# Editing a minibinder against a DUF721 domain-containing protein

The target was a DUF721 domain-containing protein from Bacteroidota, or possibly one domain of it.

Target sequence: MASRGNEQHMKEAIENLLQSYSLKGKVNEKRLVAAWQDLMGKKIAKHTRKIYISHNKLFLTIDSAPLKQELSFARDKIVELVNERLGEEVVEEVVIQ

Starting binder sequence: HEEEEEKKELEAMFSELKKELISLKEELEEVEEEEEDEDFEELDKAIDNQIKLVEEEMKKAAQ

A model of the two together, with the target as the first chain:
Amino acid sequence: MASRGNEQHMKEAIENLLQSYSLKGKVNEKRLVAAWQDLMGKKIAKHTRKIYISHNKLFLTIDSAPLKQELSFARDKIVELVNERLGEEVVEEVVIQ
Amino acid sequence: HEEEEEKKELEAMFSELKKELISLKEELEEVEEEEEDEDFEELDKAIDNQIKLVEEEMKKAAQ
Repeated sequence: MASRGNEQHMKEAIENLLQSYSLKGKVNEKRLVAAWQDLMGKKIAKHTRKIYISHNKLFLTIDSAPLKQELSFARDKIVELVNERLGEEVVEEVVIQ
Repeated sequence: HEEEEEKKELEAMFSELKKELISLKEELEEVEEEEEDEDFEELDKAIDNQIKLVEEEMKKAAQ
């Protein structure tokens, strides 16, 4: 009866929800980039060449080999700090490149 | 009456989604940029477009 109409509306709702979630991810990335120095300090920010989030992973390109090693031991802490700043659990894992 | 309740539920869902998108736009606008960022402008515009799409769906659900 109204089943076909309800399926169409539900499909449109799901598509709108998915599009909105994608936009939210992009906004969170911009927020993290803007907050990076306050969050990690000047030394780390100076050596961070690239920051992005993909599939719940935070990718960091660090141009200092000693710093890469130091940050590798702190991955869990970085996850905590980033998610606390963003206000939700956005990042599950840190990948240092 | 059952159709009427389904329309109210869809309308309420889209209304909540619209509120979330407006809040998201405000969060984006609070981000400070040192230079003009084309990705920022595209994202801001994409959020506006998504809000318009959701508003159109709310009108359909109200009919």

All structures and binding effects described here were computed, not measured.

## The middle and ends of the binder's helices

In silico, E3Q+L24N+E57D sharply lowered predicted affinity for the target. In the starting design, binder Leu24 lay against target Leu23, Lys24 and Val27, while binder Glu3 met target Ala2 and binder Glu57 met target Glu12. The mutant could not be placed reliably on the target. A polar asparagine in a largely hydrophobic patch was a plausible cause, although the edits were not separated. The starting design remained the running best.

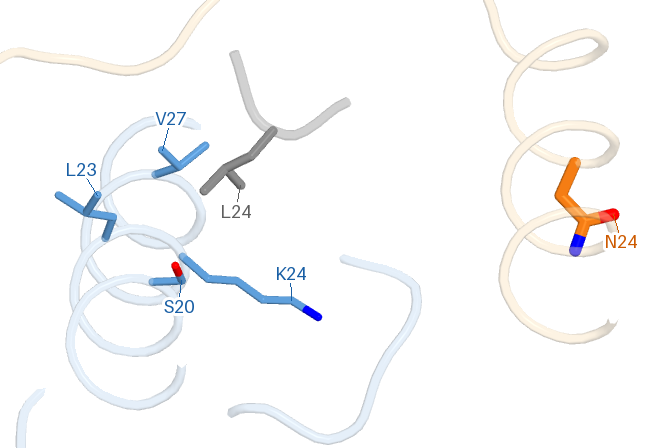
L24N near target Ser20, Leu23, Lys24 and Val27, with the mutant laid onto the earlier pose, the old side chain gray, the new one orange and target residues blue. Only one of the repeated predictions is pictured each time, with dashes for its possible hydrogen bonds; the text follows the consensus of the predictions, so the two can differ.

The A61V mutant was a stronger predicted binder than the running best. Binder Ala61, near the end of the second helix, had no consistent partner, whereas the larger valine reached target His9. On the first helix, binder Leu10 gained contact with target Asn6 and Met10, and binder Met13 with target Met10, though binder Phe14 left target Asn16. The added nonpolar surface may have seated this end more snugly. A61V was carried forward.

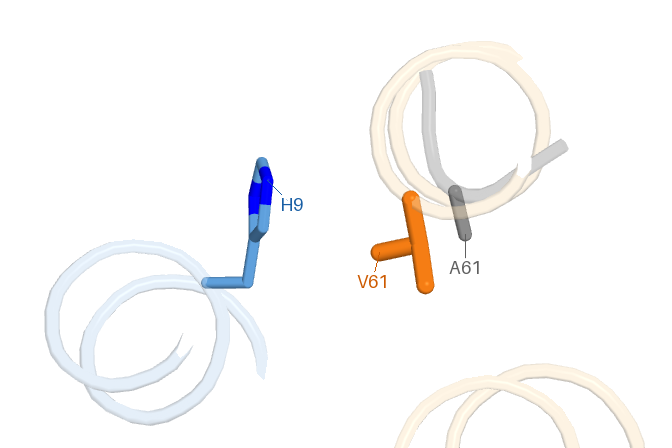
A61V beside target His9.

## Around target Asn16

Versus the running best, the Q50Y mutant was predicted to be by far the weaker binder. Binder Gln50, on the second helix, had hydrogen-bonded to target Asn16 and rested against target Gln19 and Leu23. With tyrosine, no dependable complex emerged, which suggested that its bulky, rigid ring fitted this space poorly.

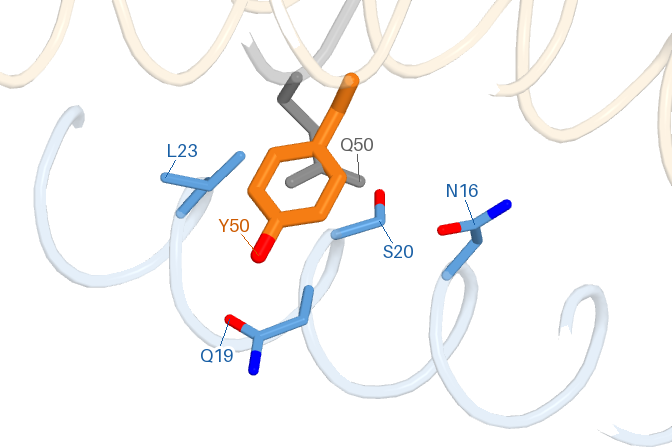
Q50Y with target Asn16, Gln19, Ser20 and Leu23.

The modelled interface for E6N+Q50H+E57N was worse than that of the running best. Binder His50 hydrogen-bonded to target Gln19, Ser20 and the backbone of Asn16. Binder Asn57 stayed against target Glu12, which gained a salt bridge from binder Lys60. However, shortening binder Glu6 to asparagine removed its hydrogen bond to target Asn6. That loss may have mattered, but no single edit could be blamed, and new hydrogen bonds evidently did not guarantee a better design.

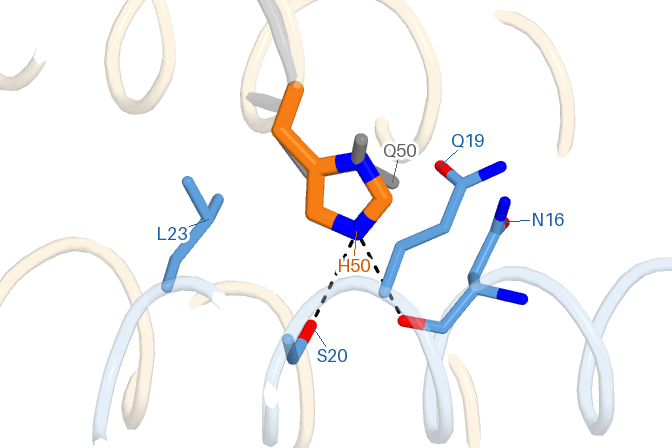
Q50H among target Asn16, Gln19, Ser20 and Leu23.

Once F14H+A46D+V54S was introduced, the computed interaction weakened greatly. Binder Phe14 had covered target Glu12 and Ala13, but histidine kept only Ala13. Binder Val54 had leaned on target Asn16, which serine only grazed. Binder position 46 stayed at the fringe of target Leu23. All the edits made nonpolar side chains more polar, so together they probably eroded the binder's hydrophobic face.

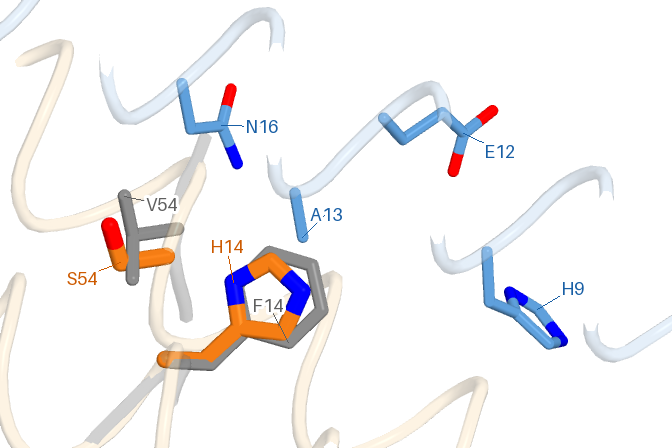
F14H and V54S with target His9, Glu12, Ala13 and Asn16.

In silico, E3V+L24H+Q50L caused a large drop in expected affinity. The edits replaced the binder side chains facing target Ala2, the target patch around Val27, and target Asn16. No trustworthy binding arrangement was found, leaving the new contacts unknown. Once again, losing binder Leu24 coincided with losing a defined complex, though its share of the damage was uncertain.

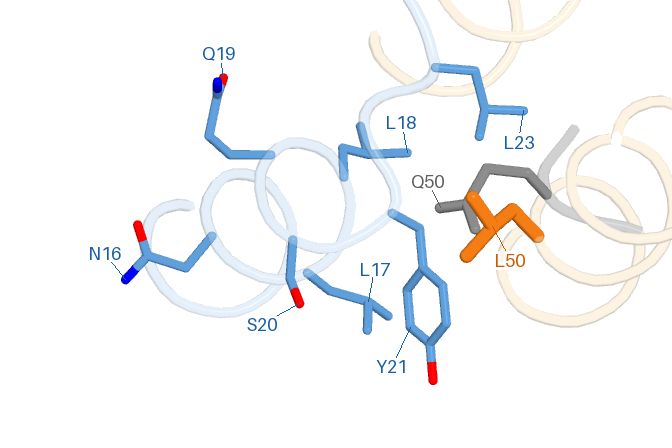
Q50L with nearby target residues, including Asn16, Gln19, Ser20 and Leu23.

The L17F mutant was a weaker binder than the running best in the predictions. Binder Leu17, on the first helix, sat against target Asn16 and Leu17. Phenylalanine kept these partners and added target Ala13, so lost contacts did not explain the decline. The flat ring may simply have suited this spot less well than a branched aliphatic chain.

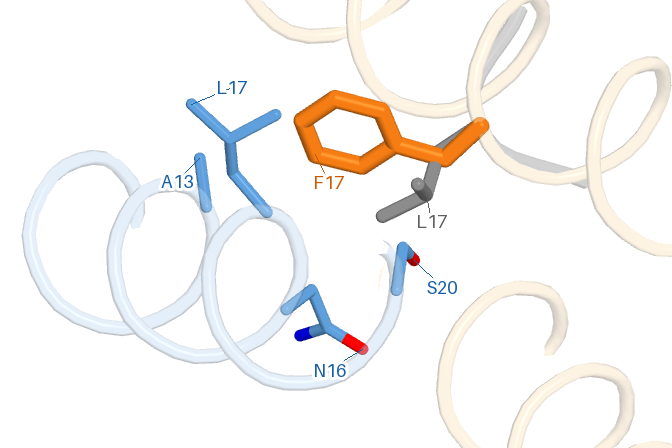
L17F facing target Ala13, Asn16, Leu17 and Ser20.

Versus the running best, the Q50L mutant was computed to be much the weaker binder. Binder Leu50 nestled against target Asn16, Gln19, Ser20 and Leu23, but could not replace glutamine's hydrogen bond to Asn16. Binder Phe14 also lost touch with target Glu12. In this background, covering the target's amide while removing its polar partner probably cost more than the extra packing returned.

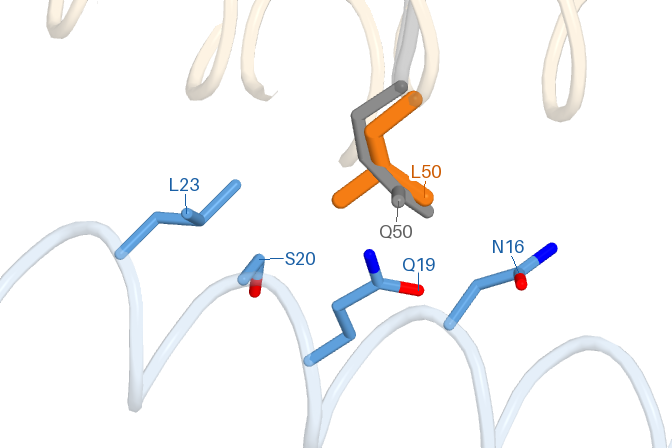
Q50L against target Asn16, Gln19, Ser20 and Leu23.

## Near target Val27 and Lys30

The predicted interface for L28E was far worse than that of the running best. Binder Leu28, late in the first helix, had rested on target Val27 and Lys30, and the mutant had no reliable bound position. A nearby lysine can make glutamate look attractive, but the cost of burying a charge against valine probably dominated.

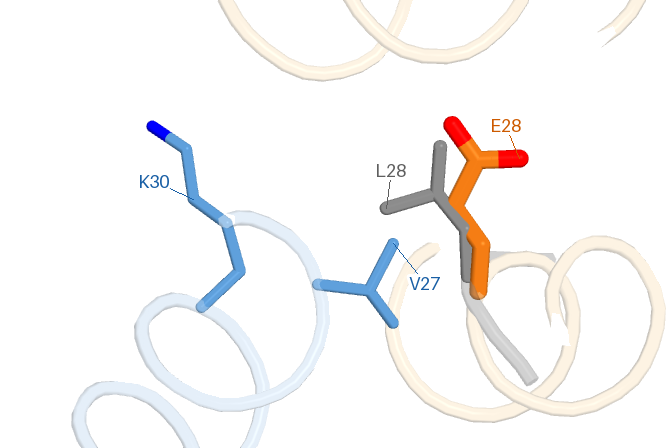
L28E next to target Val27 and Lys30.

Once F40E was introduced, the modelled interaction weakened. Binder Phe40, early in the second helix, only brushed target Lys30, and glutamate did the same without forming a salt bridge. Target contacts did not account for the result. The ring may instead have supported the binder's own fold.

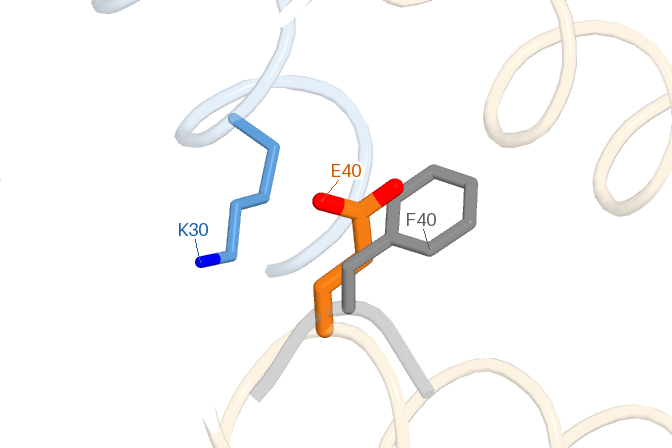
F40E near target Lys30.

## The face opposite target Glu12 and Asn16

In silico, E57N raised predicted affinity for the target. Binder Glu57 had held its negative charge close to target Glu12. Neutral asparagine kept that contact and hydrogen-bonded to target Asn16, while binder Lys60 formed a salt bridge with target Glu12. Exchanging repulsion for attraction was a likely reason for the gain. Meanwhile, binder Gln50 gave up its own hydrogen bond to target Asn16. E57N, earlier part of an unsuccessful combination, joined A61V in the running best.

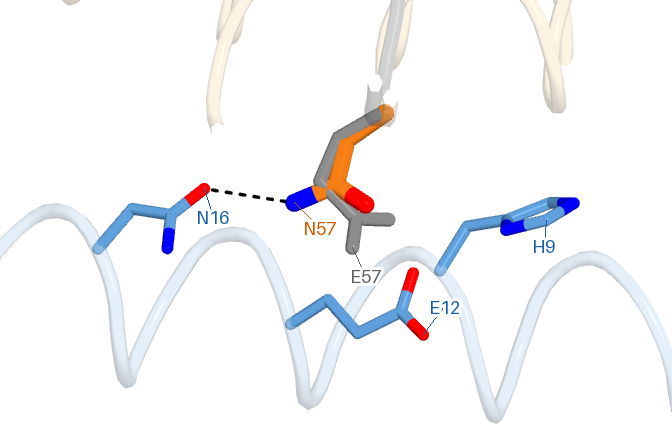
E57N with target His9, Glu12 and Asn16.

The L53M mutant was about equal to the running best in predicted binding. At binder position 53, leucine and methionine alike only skimmed target Asn16, so the swap presumably had little to act on. It was not kept.

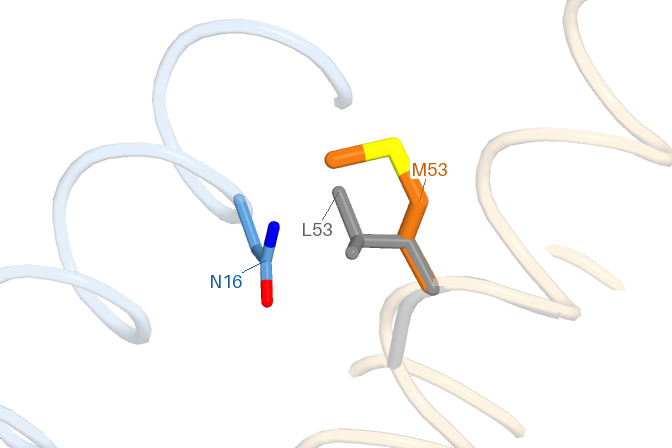
L53M near target Asn16.

Versus the running best, the L17I+E27Q+Q50L mutant was predicted to be the stronger binder. Binder Ile17 retained the contacts with target Asn16 and Leu17. Binder Gln27 lay against target Arg31 without the former salt bridge. Binder Leu50 added target Asn16 and Ser20 to glutamine's contacts with Gln19 and Leu23.

Q50L alone had been very damaging, but binder Asn57 now supplied the hydrogen bond to target Asn16, which may have freed position 50 for packing. That remained an inference, since none of these edits was isolated in this background. All three were carried forward.

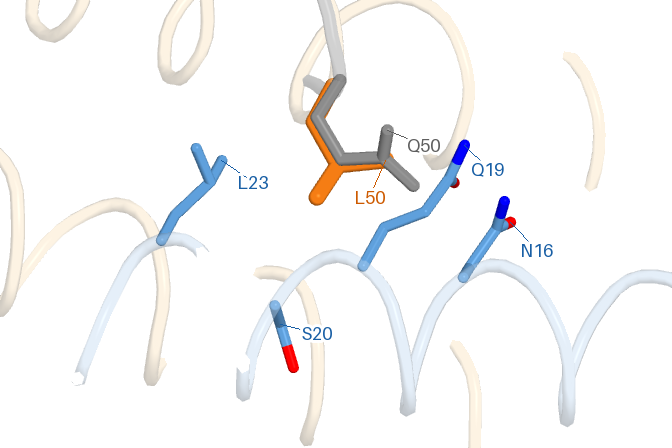
Q50L alongside target Asn16, Gln19, Ser20 and Leu23.

## The first helix and its neighbors

The computed interface for M13F+E20F+E41R was much worse than that of the running best. Binder Met13 had contacted target Met10 and Ala13, whereas Phe13 met target Ile14. Binder Phe20 settled on target Lys24, which glutamate had scarcely reached, and binder position 41 still had no lasting partner. Contacts from binder Gln27, Leu50 and Asn57 to target Arg31, Asn16 and Glu12, respectively, disappeared. Such scattered losses suggested that the whole binder had shifted.

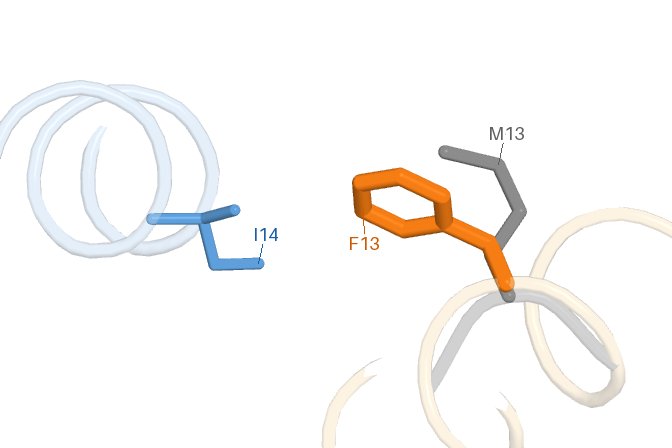
M13F with target Ile14, the old binder laid onto the new pose.

Once M13F was introduced alone, the predicted interaction persisted essentially unaltered. Binder Phe13 kept target Met10 and Ala13 and also reached target Leu17, while binder Glu3 picked up target Ser3. The ring was therefore tolerated, and the preceding decline probably required E20F, E41R or both. Met13 stayed in the running best.

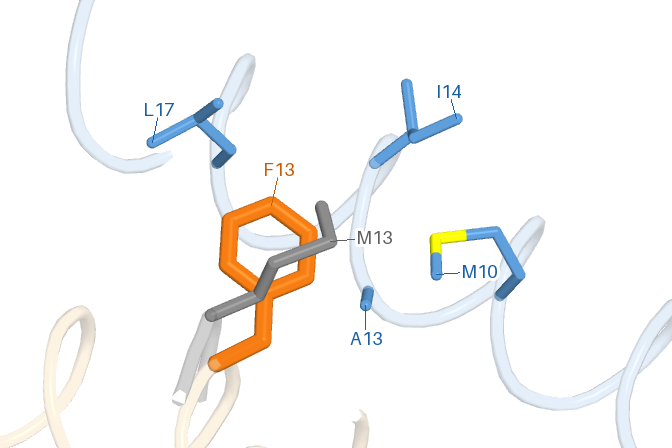
M13F among target Met10, Ala13, Ile14 and Leu17.

In silico, S23T left expected affinity about where it was. Neither serine nor threonine at binder position 23 engaged the target consistently, in keeping with a neutral result. The edit was not retained.

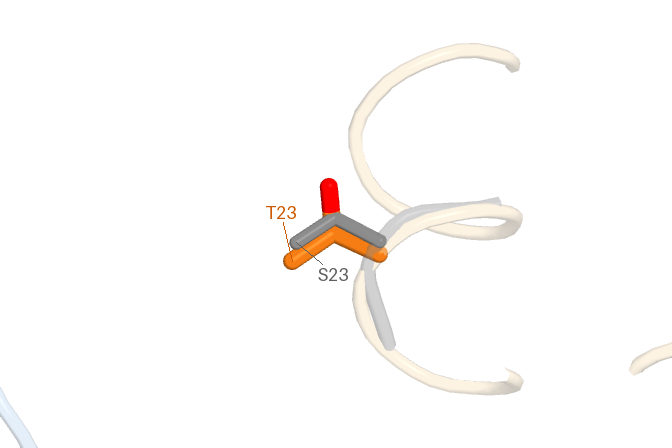
S23T, with no target residue close enough to be drawn.

The E2D+L24F+Q27E mutant was a far weaker predicted binder than the running best, and it yielded no convincing complex. Binder Glu2 had no regular target contact, and Q27E restored the original residue opposite target Arg31. Suspicion therefore fell on L24F, whose ring may have crowded target Leu23, Lys24 and Val27, although it was never tested alone.

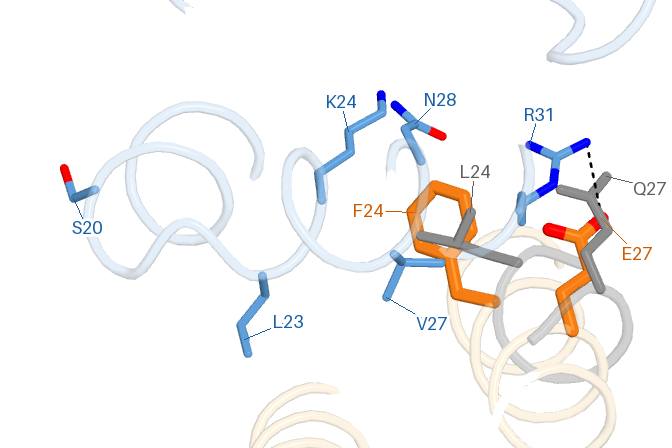
L24F and Q27E with target residues including Leu23, Lys24, Val27 and Arg31.

Versus the running best, the M13K+L43M+L50Y mutant was modelled as much the weaker binder, with no dependable placement on the target. Lysine brought a charge where binder Met13 had met nonpolar target Met10 and Ala13. Methionine replaced binder Leu43, which had fitted against target Leu23, Lys26 and Val27. Tyrosine at binder position 50 had already fared badly alone, making it a reasonable suspect, but any of the edits could have contributed.

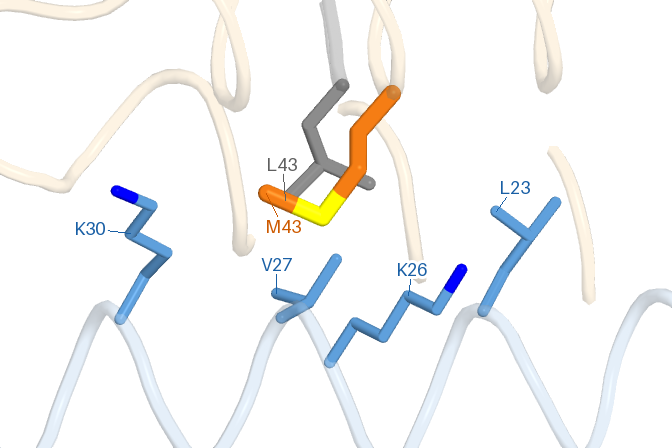
L43M beside target Leu23, Lys26, Val27 and Lys30.

## The whole interface

The best design overall carried L17I+E27Q+Q50L+E57N+A61V. It was predicted to bind far better than the starting design, and its interface was modelled with confidence.

Final binder sequence: HEEEEEKKELEAMFSEIKKELISLKEQLEEVEEEEEDEDFEELDKAIDNLIKLVEENMKKVAQ

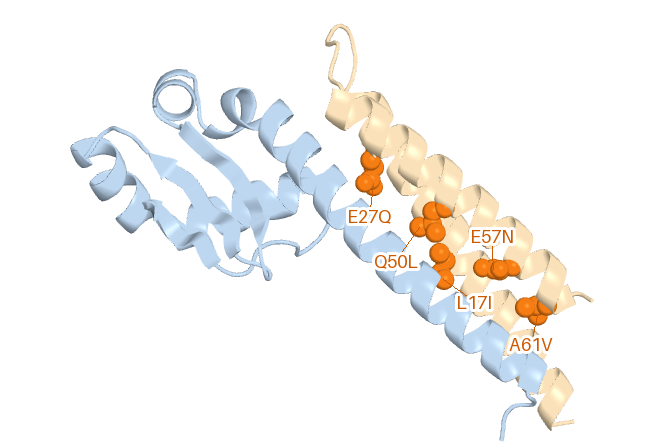
The final complex, with the target pale blue, the binder pale orange and side chains that differ from the start shown as orange spheres.

The predictions favored a long, mostly aliphatic face spread across both binder helices. At one end, binder Leu24, Leu28, Leu43 and Ile47 covered the patch formed by target Leu23 and Val27. In the middle, binder Ile17, Leu21, Leu50 and Val54 gathered around target Asn16 and Ser20. At the other end, binder Leu10, Met13 and Phe14 lined the target from His9 to Ala13. Valine at binder position 61 reached target His9 and was preferred to alanine.

Around this face, the predictions favored complementary polar groups, most clearly a neutral asparagine at binder position 57, bonded to target Asn16, with binder Lys60 pairing with target Glu12. The best design also kept binder Glu6 bonded to target Asn6, and binder Asp37, in the loop, paired with target Lys30. Leucine at binder position 50 was favored only in the company of Asn57, Ile17 and Gln27.

The predictions disfavored glutamate at binder positions 28, 40 and 57, phenylalanine at 17 and tyrosine at 50. Every mutant that replaced binder Leu24 fared far worse, though always alongside other edits. Overall, they favored nonpolar side chains sized to their sites over sheer bulk, with a hydrogen-bond partner kept for target Asn16.